# A nanobody against cobalamin biosynthesis protein CobW

Target, CobW: MTTWNLNGMKHHLFFCNGGSCTKKGAEEVVEAMRDEIKLQEADVRIHTTRTRCQGRCEDACVITVYPEGVWYKEVTPEIGRRIVREHLVGGSPVEEHISYTYEDELAARPDTKEGQSKTKRKEAQTK

Starting nanobody, numbered sequentially like the target: QVQLVESGGGMVQPGGSLRLSCAASGFIFRLYDMSWVRRAPGKGPEWVSTISSLSYDISYAESVEGRFTISRDNAKNTLYLQMNSLKPEDTALYYCAKRVVIDGRIYFAYWGQGTQVTVSS

Predicted complex (target, then binder):
């Protein structure tokens, strides 16, 4: 079974399974969240995909949710189950674990780790 | 600080229409499912309608289905309730409510002060 029928999807959940997230228990997060989706009978509404590194390694484990454009940080198996129950089924995001959300563009929440600038180094040196 | 401010209530005759508004601030409005709840005189709160964050899922209490329409404008942080074919039994204080989930249960943890709707001859 390599091709899913995606009709009825309301949320697309992406698990970061890059190196840092794997060391922080990403496989256990995947297992917990998929189990919770099954318990909530929400497999049609919630589609899940494993990715390689999503580029927020200091936030491990990282989970992203679309189309609403929510990036989650420091997700453990239990926080992952909360995201399924509270956000994806219950309509209430787990705000204390959000790192980025969309307005016109993706923007960091307060206290989100800044991360490395993508601006070239010579521009930073002209000071 | 979560703030919800309802407006648009008033007195109307049976069969009339009103449009309620709810201005929201202090939280990321566009990410939350939102509800209208009403409290008739001498009664407890009654759920009226819910709309999901992106408006894909909408539900109504049986008593209002076909007459009321919930909507939202996420760019303006505003929730709406269009009420048509109003009946005397719709007389109530109408609240905009933000849902929260605690221990798997859904609560309406934040409400405004409400806007009064009175339907009488």
């Amino acid at each position: 079974m390599t091709t899913w029928n995606l009709n009825g999807m309301k949320h697309h959940l992406f698990f970061c399974n890059g190196g840092s997230c794997t060391k922080k228990g990403a496989e256990e997060v995947v297992e917990a969240m998929r189990d919770e989706i099954k318990l909530q009978e929400a497999d049609v509404r919630i589609h899940t995909t494993r990715t390689r590194c999503q580029g927020r390694c200091e936030d491990a484990c990282v989970i992203t949710v679309y189309p609403e454009g929510v990036w989650y940080k420091e997700v453990t198996p239990e926080i992952g189950r909360r995201i399924v129950r509270e956000h994806l089924v219950g309509g209430s995001p787990v705000e204390e674990h959000i790192s980025y959300t969309y307005e016109d563009e993706l923007a960091a929440r307060p206290d989100t780790k800044e991360g490395q600038s993508k601006t070239k180094r010579k521009e930073a040196q002209t000071k | 600080q979560v703030q919800l401010v309802e407006s648009g209530g008033g007195m109307v005759q049976p069969g009339g229409s009103l449009r309620l508004s709810c201005a929201a601030s202090g939280f990321i409005f566009r990410l939350y499912d939102m509800s209208w709840v009403r409290r008739a005189p001498g009664k407890g709160p009654e759920w009226v309608s819910t709309i999901s964050s992106l408006s894909y899922d909408i539900s109504y209490a049986e008593s209002v289905e076909g007459r009321f329409t919930i909507s939202r404008d996420n760019a303006k942080n505003t929730l709406y309730l269009q009420m048509n074919s109003l009946k005397p039994e719709d007389t109530a204080l109408y609240y905009c409510a933000k849902r929260v989930v605690i221990d798997g249960r859904i609560y309406f943890a934040y409400w405004g002060q409400g806007t009064q709707v009175t339907v009488s001859s």

All structures and binding outcomes here come from computational prediction; none has been measured in an experiment.

## CDR1 and CDR2

Step 1 makes D33A/Y56M, and computed binding goes up, so this variant becomes the baseline, the design on which further edits are made. Binder Ala33 keeps the aspartate's hydrogen bond to target Gly91, which joins two backbones and needs no particular side chain. Binder Tyr56 only grazes target Lys10 and Pro67, whereas Met56 lies against Lys10 and hydrogen-bonds to it through its own backbone. A flexible methionine may suit the lysine's hydrocarbon stem, though either edit could supply the gain. Nearby, binder Leu31 gains contact with target Thr101, and binder Arg30 trades a salt bridge to target Glu103 for a hydrogen bond to the Glu68 backbone.

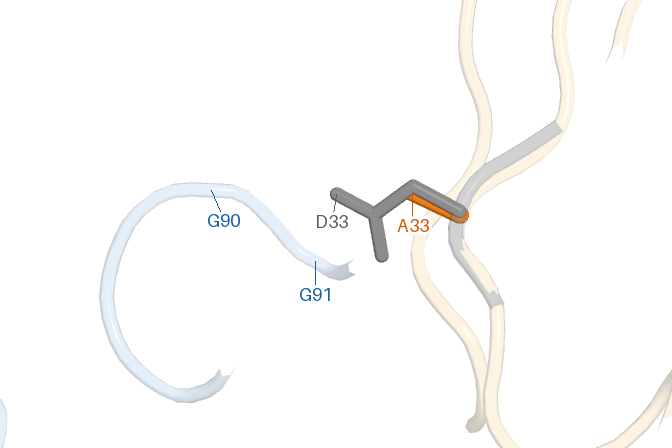
D33A beside target Gly90 and Gly91, with the old side chain gray, the new one orange and target residues blue. The close-ups each come from a single predicted structure, whose polar contacts are dashed; a bond that most other predictions lack is treated as absent in the text.

Step 2, Y32V/L54K, ranks far worse and is dropped. In the baseline, binder Tyr32 rests on target Ser92, Pro93 and Glu95 and hydrogen-bonds to that glutamate, while binder Leu54 covers target Pro67 and Glu68. The variant cannot be placed reliably on the target. Valine lacks tyrosine's reach and hydroxyl, and lysine puts a charge where leucine meets a proline ring; either could be responsible.

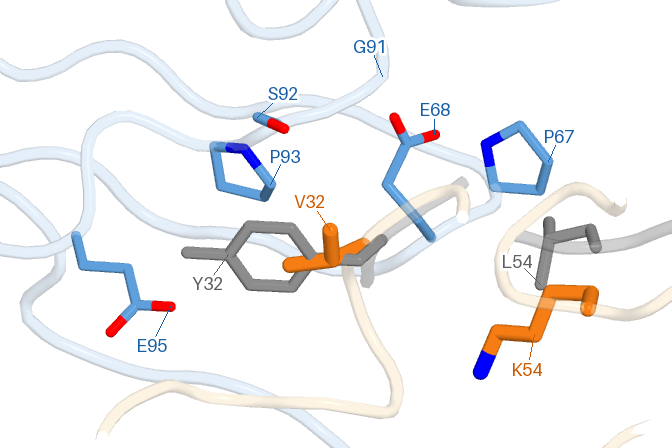
Y32V/L54K with target Pro67, Glu68, Ser92, Pro93 and Glu95.

In step 3, I28L/A33Y/L54F is predicted to weaken binding, and the baseline stands. Binder Leu28 adds target Thr101 to the isoleucine's contacts with Glu95 and Arg109, while binder Leu31 loses that threonine. The binder's Tyr33 and Phe54 touch the same residues as their smaller predecessors. The rings seem to add bulk without finding new partners, but the contacts single out no cause.

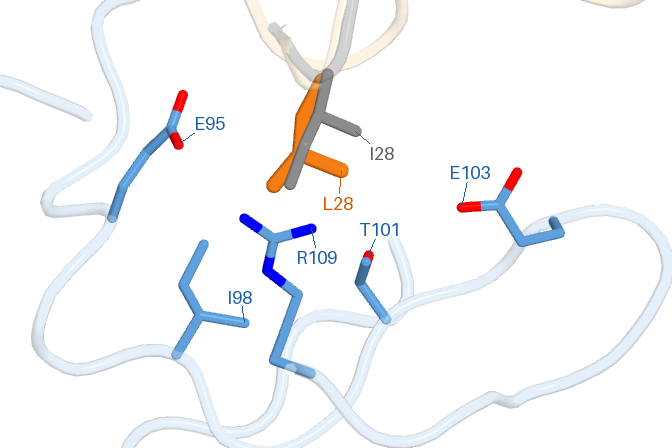
I28L near target Glu95, Thr101 and Arg109.

Step 4 tries L31Q/L54V, which the calculation strongly disfavors, so neither edit is kept. Binder Leu31 normally sits against target Val70, Pro93 and Thr101, a largely nonpolar patch. Glutamine would bring a polar amide there, and the shorter valine at binder position 54 might fall short of target Pro67. Both ideas are inferences, since the variant has no dependable bound structure.

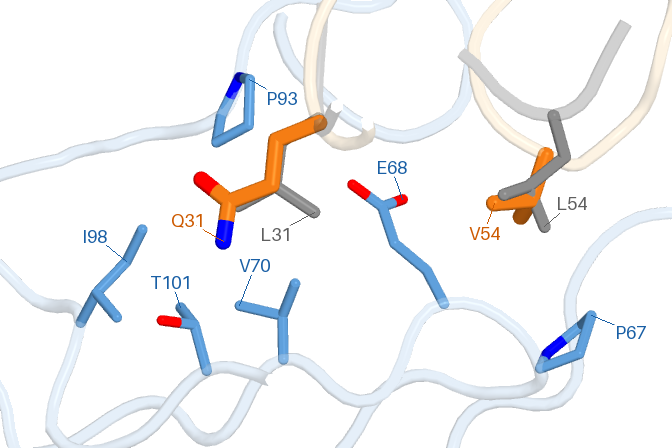
L31Q/L54V among target Pro67, Glu68, Val70, Pro93 and Thr101.

## CDR3 and the rim of the interface

Step 5, F27G/V101Y, is predicted to be tolerated, ranking about level with the baseline, which is retained. Binder position 27 only brushes target Glu95, with or without its ring. Binder Val101 touches target Glu86 and Gly90; Tyr101 instead reaches target Arg85 and Val89 and hydrogen-bonds to Gln40. Binder Leu31 also loses target Thr101. New contacts that replace old ones need not add up to a gain.

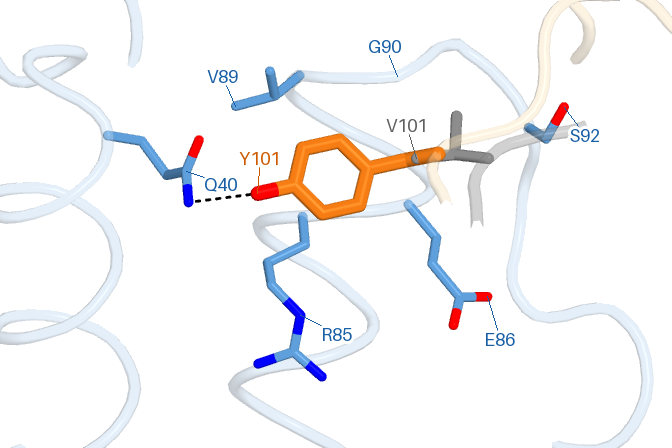
V101Y with target Gln40, Arg85, Glu86, Val89 and Gly90.

Step 6 brings I28L/I106V/F108P, which is predicted to strengthen binding and becomes the baseline. Binder Leu28 keeps the isoleucine's contacts with target Glu95 and Arg109. Binder Val106 settles on target Gly90, taking over from binder Val101, whereas Ile106 has no lasting contact. Binder position 108 has no stable partner before or after. Its proline might reshape CDR3 by restricting the backbone, but the three contributions cannot be separated.

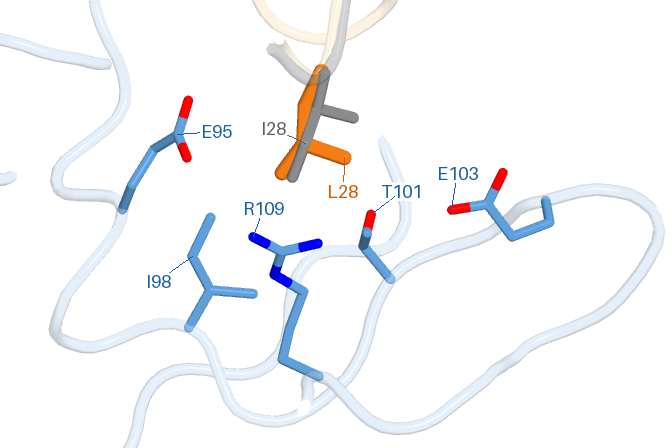
I28L alongside target Glu95, Ile98 and Arg109.

With I58K/D103G in step 7, computed binding hardly moves, and the edits are not carried forward. Neither binder position engages the target consistently in either design. This probably explains why adding a positive charge and removing a negative one matter so little.

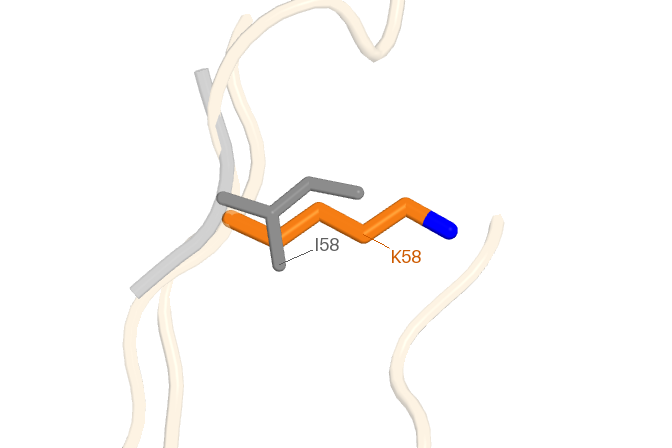
I58K, with no target residue close enough to be drawn.

## CDR1 and CDR2 against the target's loops

Step 8, L31D/A33K/D57W, is predicted to be very damaging and is discarded. No reliable binding arrangement emerges, but the baseline suggests reasons. Binder Asp31 would press a charge against target Val70 and Pro93, at the cost of shedding its water. Tryptophan cannot form binder Asp57's salt bridges to target Lys10 and Arg45, and binder Lys33 may crowd target Gly91.

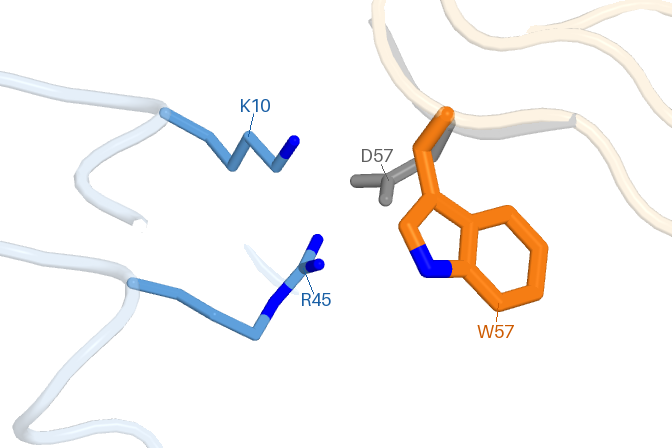
D57W near target Lys10 and Arg45, with the variant laid onto the earlier design's pose.

Step 9 makes L28I/L54F, and computed binding falls sharply, leaving the baseline in place. Back as isoleucine, binder residue 28 still touches target Glu95 and Arg109. Binder Phe54 keeps target Glu68 but loses Pro67, and binder Leu31 loses target Thr101. As in step 3, a flat, rigid ring may fit less well than leucine, although the reversal at position 28 could share the blame.

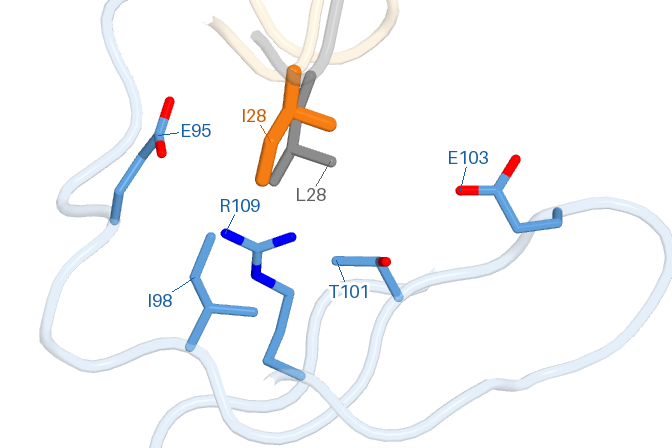
L28I next to target Glu95, Thr101 and Arg109.

In step 10, L31K/L54F ranks far below the baseline and is set aside. The modelled complex is too uncertain to show new contacts. Along with the phenylalanine, it puts a charge at binder position 31, facing target Val70 and Pro93. An amide, an acid and a base there all accompany large losses, which suggests that this patch prefers a hydrophobic partner.

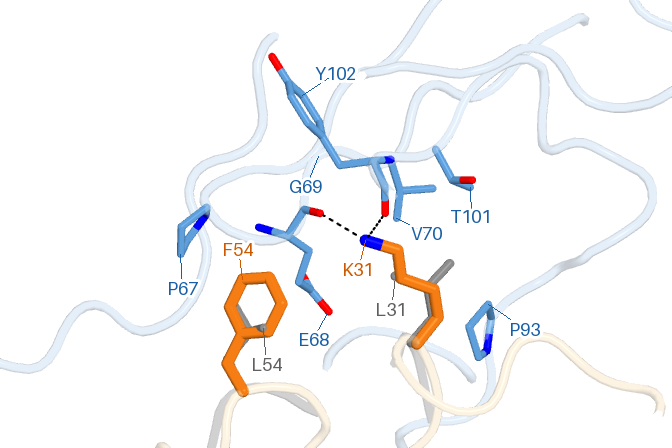
L31K/L54F with target Pro67, Glu68, Val70, Pro93 and Thr101.

Step 11, S53K/M56W/V106L, is heavily disfavored by the calculation and is not kept. Each edit enlarges a binder side chain: Ser53 skims target Glu68, Met56 lies on target Lys10, and Val106 meets target Gly90. A lysine near Glu68 might look attractive, yet the variant finds no convincing position on the target. Crowding is plausible, but cannot be assigned to one site.

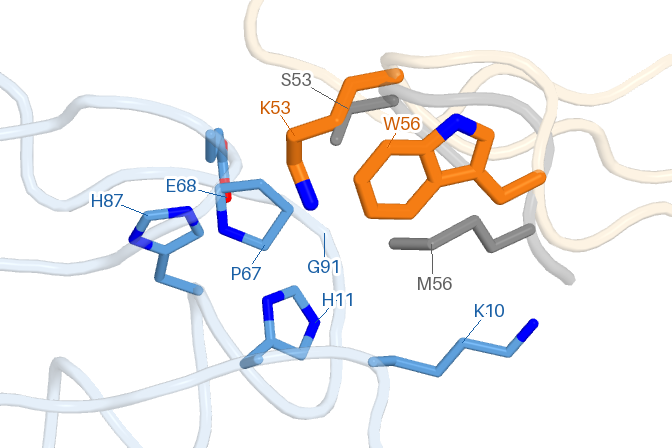
S53K/M56W near target Lys10, His11, Pro67 and Glu68.

Step 12 tries A33Q/L54N/V100S, which is predicted to weaken binding greatly, so the baseline holds. Binder Gln33 preserves the backbone bond to target Gly91, and binder Ser100, like the valine, only grazes target Ser92. The clearest change is at binder Asn54, which loses target Glu68 and scarcely reaches Pro67, probably because a polar amide replaces leucine's hydrocarbon surface poorly. Binder Leu31 and Val106 also lose target Thr101 and Gly90, respectively.

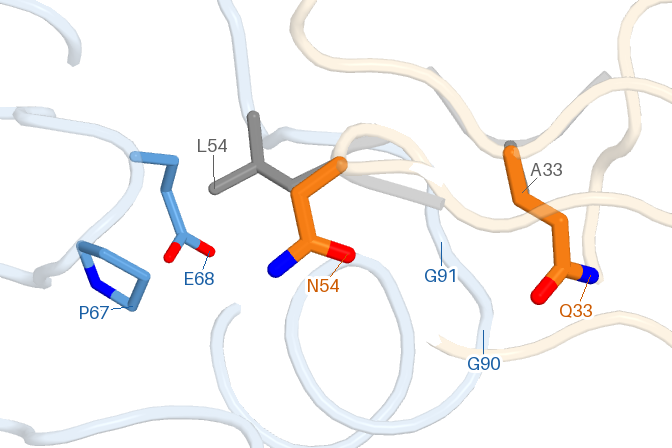
A33Q/L54N beside target Pro67, Glu68, Gly90 and Gly91.

Computed binding drops steeply with Y32K/D57Q in step 13, and both edits are discarded. The variant's placement is unreliable, so only the old contacts offer clues. Binder Lys32 could in principle pair with target Glu95, but has no ring to lay over Pro93. Binder Gln57 can hydrogen-bond, but lacks the charge for salt bridges to target Lys10 and Arg45.

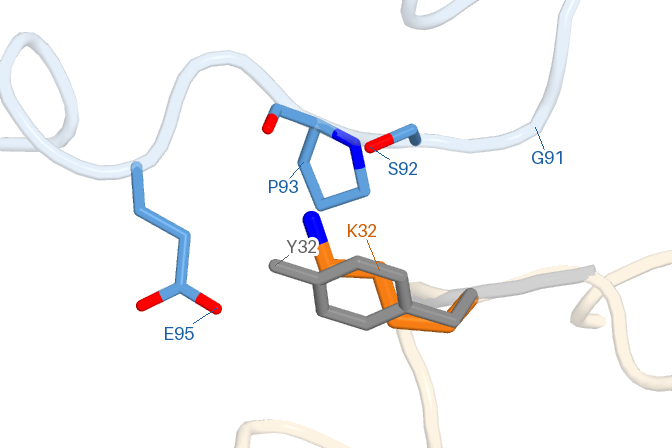
Y32K near target Ser92, Pro93 and Glu95, with the variant laid onto the earlier design's pose.

## Around target Gly90 and Lys10

Step 14, M56I/R99H/V101Q, ranks about the same as the baseline and does not replace it. Binder Ile56 retains methionine's packing and backbone bond with target Lys10, and binder His99 reproduces arginine's hydrogen bond to the target Gly90 backbone. Binder Gln101 stays against target Glu86 and adds a hydrogen bond to it. Elsewhere, binder Val106 gains target Ser92, while binder Leu28 loses target Glu95. The main interactions survive, consistent with the neutral result.

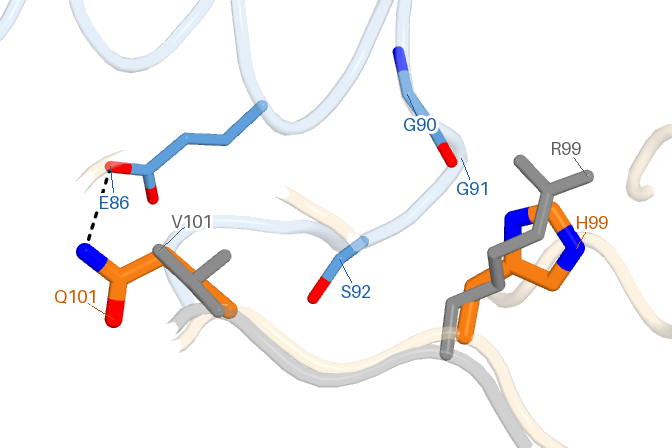
R99H/V101Q with target Glu86, Gly90, Gly91 and Ser92.

In step 15, R99V/I102E is predicted to be advantageous and becomes the baseline. Binder Val99 gives up arginine's hydrogen bond to target Gly90 and only lightly touches Gly90 and Ser92. Binder residue 102 has no persistent partner in either form, and binder Leu28 loses target Glu95. These contacts do not explain the gain; an effect on the shape or charge of CDR3 is only a guess.

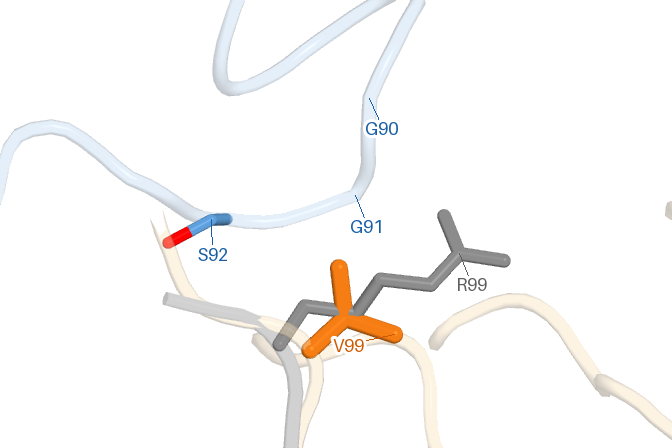
R99V beside target Gly90, Gly91 and Ser92.

Step 16 makes L54W/M56L, which ranks much worse and is dropped. Binder Trp54 still contacts target Pro67 and Glu68, and binder Leu56 keeps methionine's interactions with target Lys10. However, binder Asp57 loses its salt bridge to that lysine. The bulky indole may shift CDR2 enough to disturb this neighbor, though neither edit is tested alone.

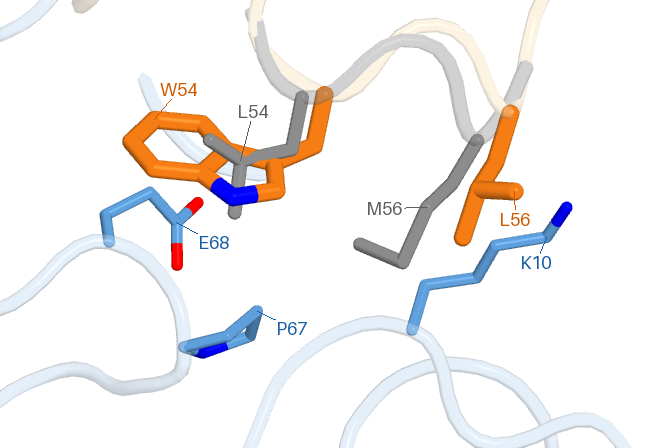
L54W/M56L with target Lys10, Pro67 and Glu68.

## The whole interface

The best design is the baseline from step 15. It carries I28L/D33A/Y56M/R99V/I102E/I106V/F108P, ranks far better than the starting nanobody and has a confidently predicted interface.

Final nanobody: QVQLVESGGGMVQPGGSLRLSCAASGFLFRLYAMSWVRRAPGKGPEWVSTISSLSMDISYAESVEGRFTISRDNAKNTLYLQMNSLKPEDTALYYCAKVVVEDGRVYPAYWGQGTQVTVSS

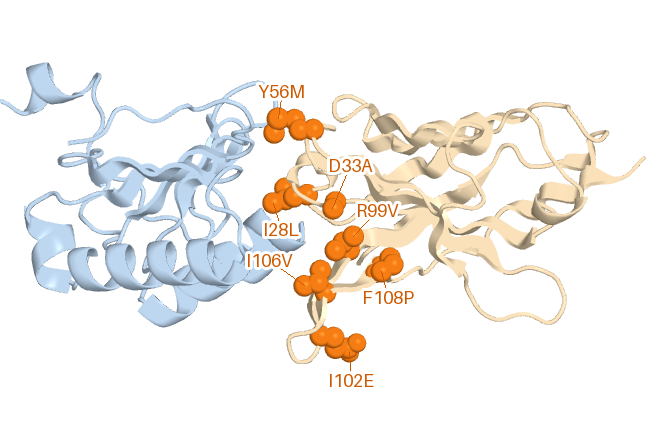
The final complex, with the target pale blue, the binder pale orange and side chains that differ from the start as orange spheres.

The predictions favor an interface carried by CDR1 and CDR2, although every preference is inferred from combined edits. The binder does best with hydrophobic Leu31 on target Val70, Pro93 and Thr101, with Tyr32 offering a ring and a hydrogen bond around target Pro93 and Glu95, and with medium-sized, aliphatic Leu54 on target Pro67 and Glu68. Target Lys10 is suited by the binder's acidic Asp57 and by methionine or isoleucine at position 56. Alanine suffices at binder position 33, where the backbone bonds to target Gly91.

The binder's CDR3 allows more variety. The favored design has compact valines at 99, 101 and 106, but position 101 also accepts tyrosine or glutamine, and a hydrogen bond from 99 appears dispensable.

The calculation disfavors binder variants that put polar or charged residues at 31, remove the tyrosine at 32 or the acid at 57, or make position 54 smaller, polar or aromatic.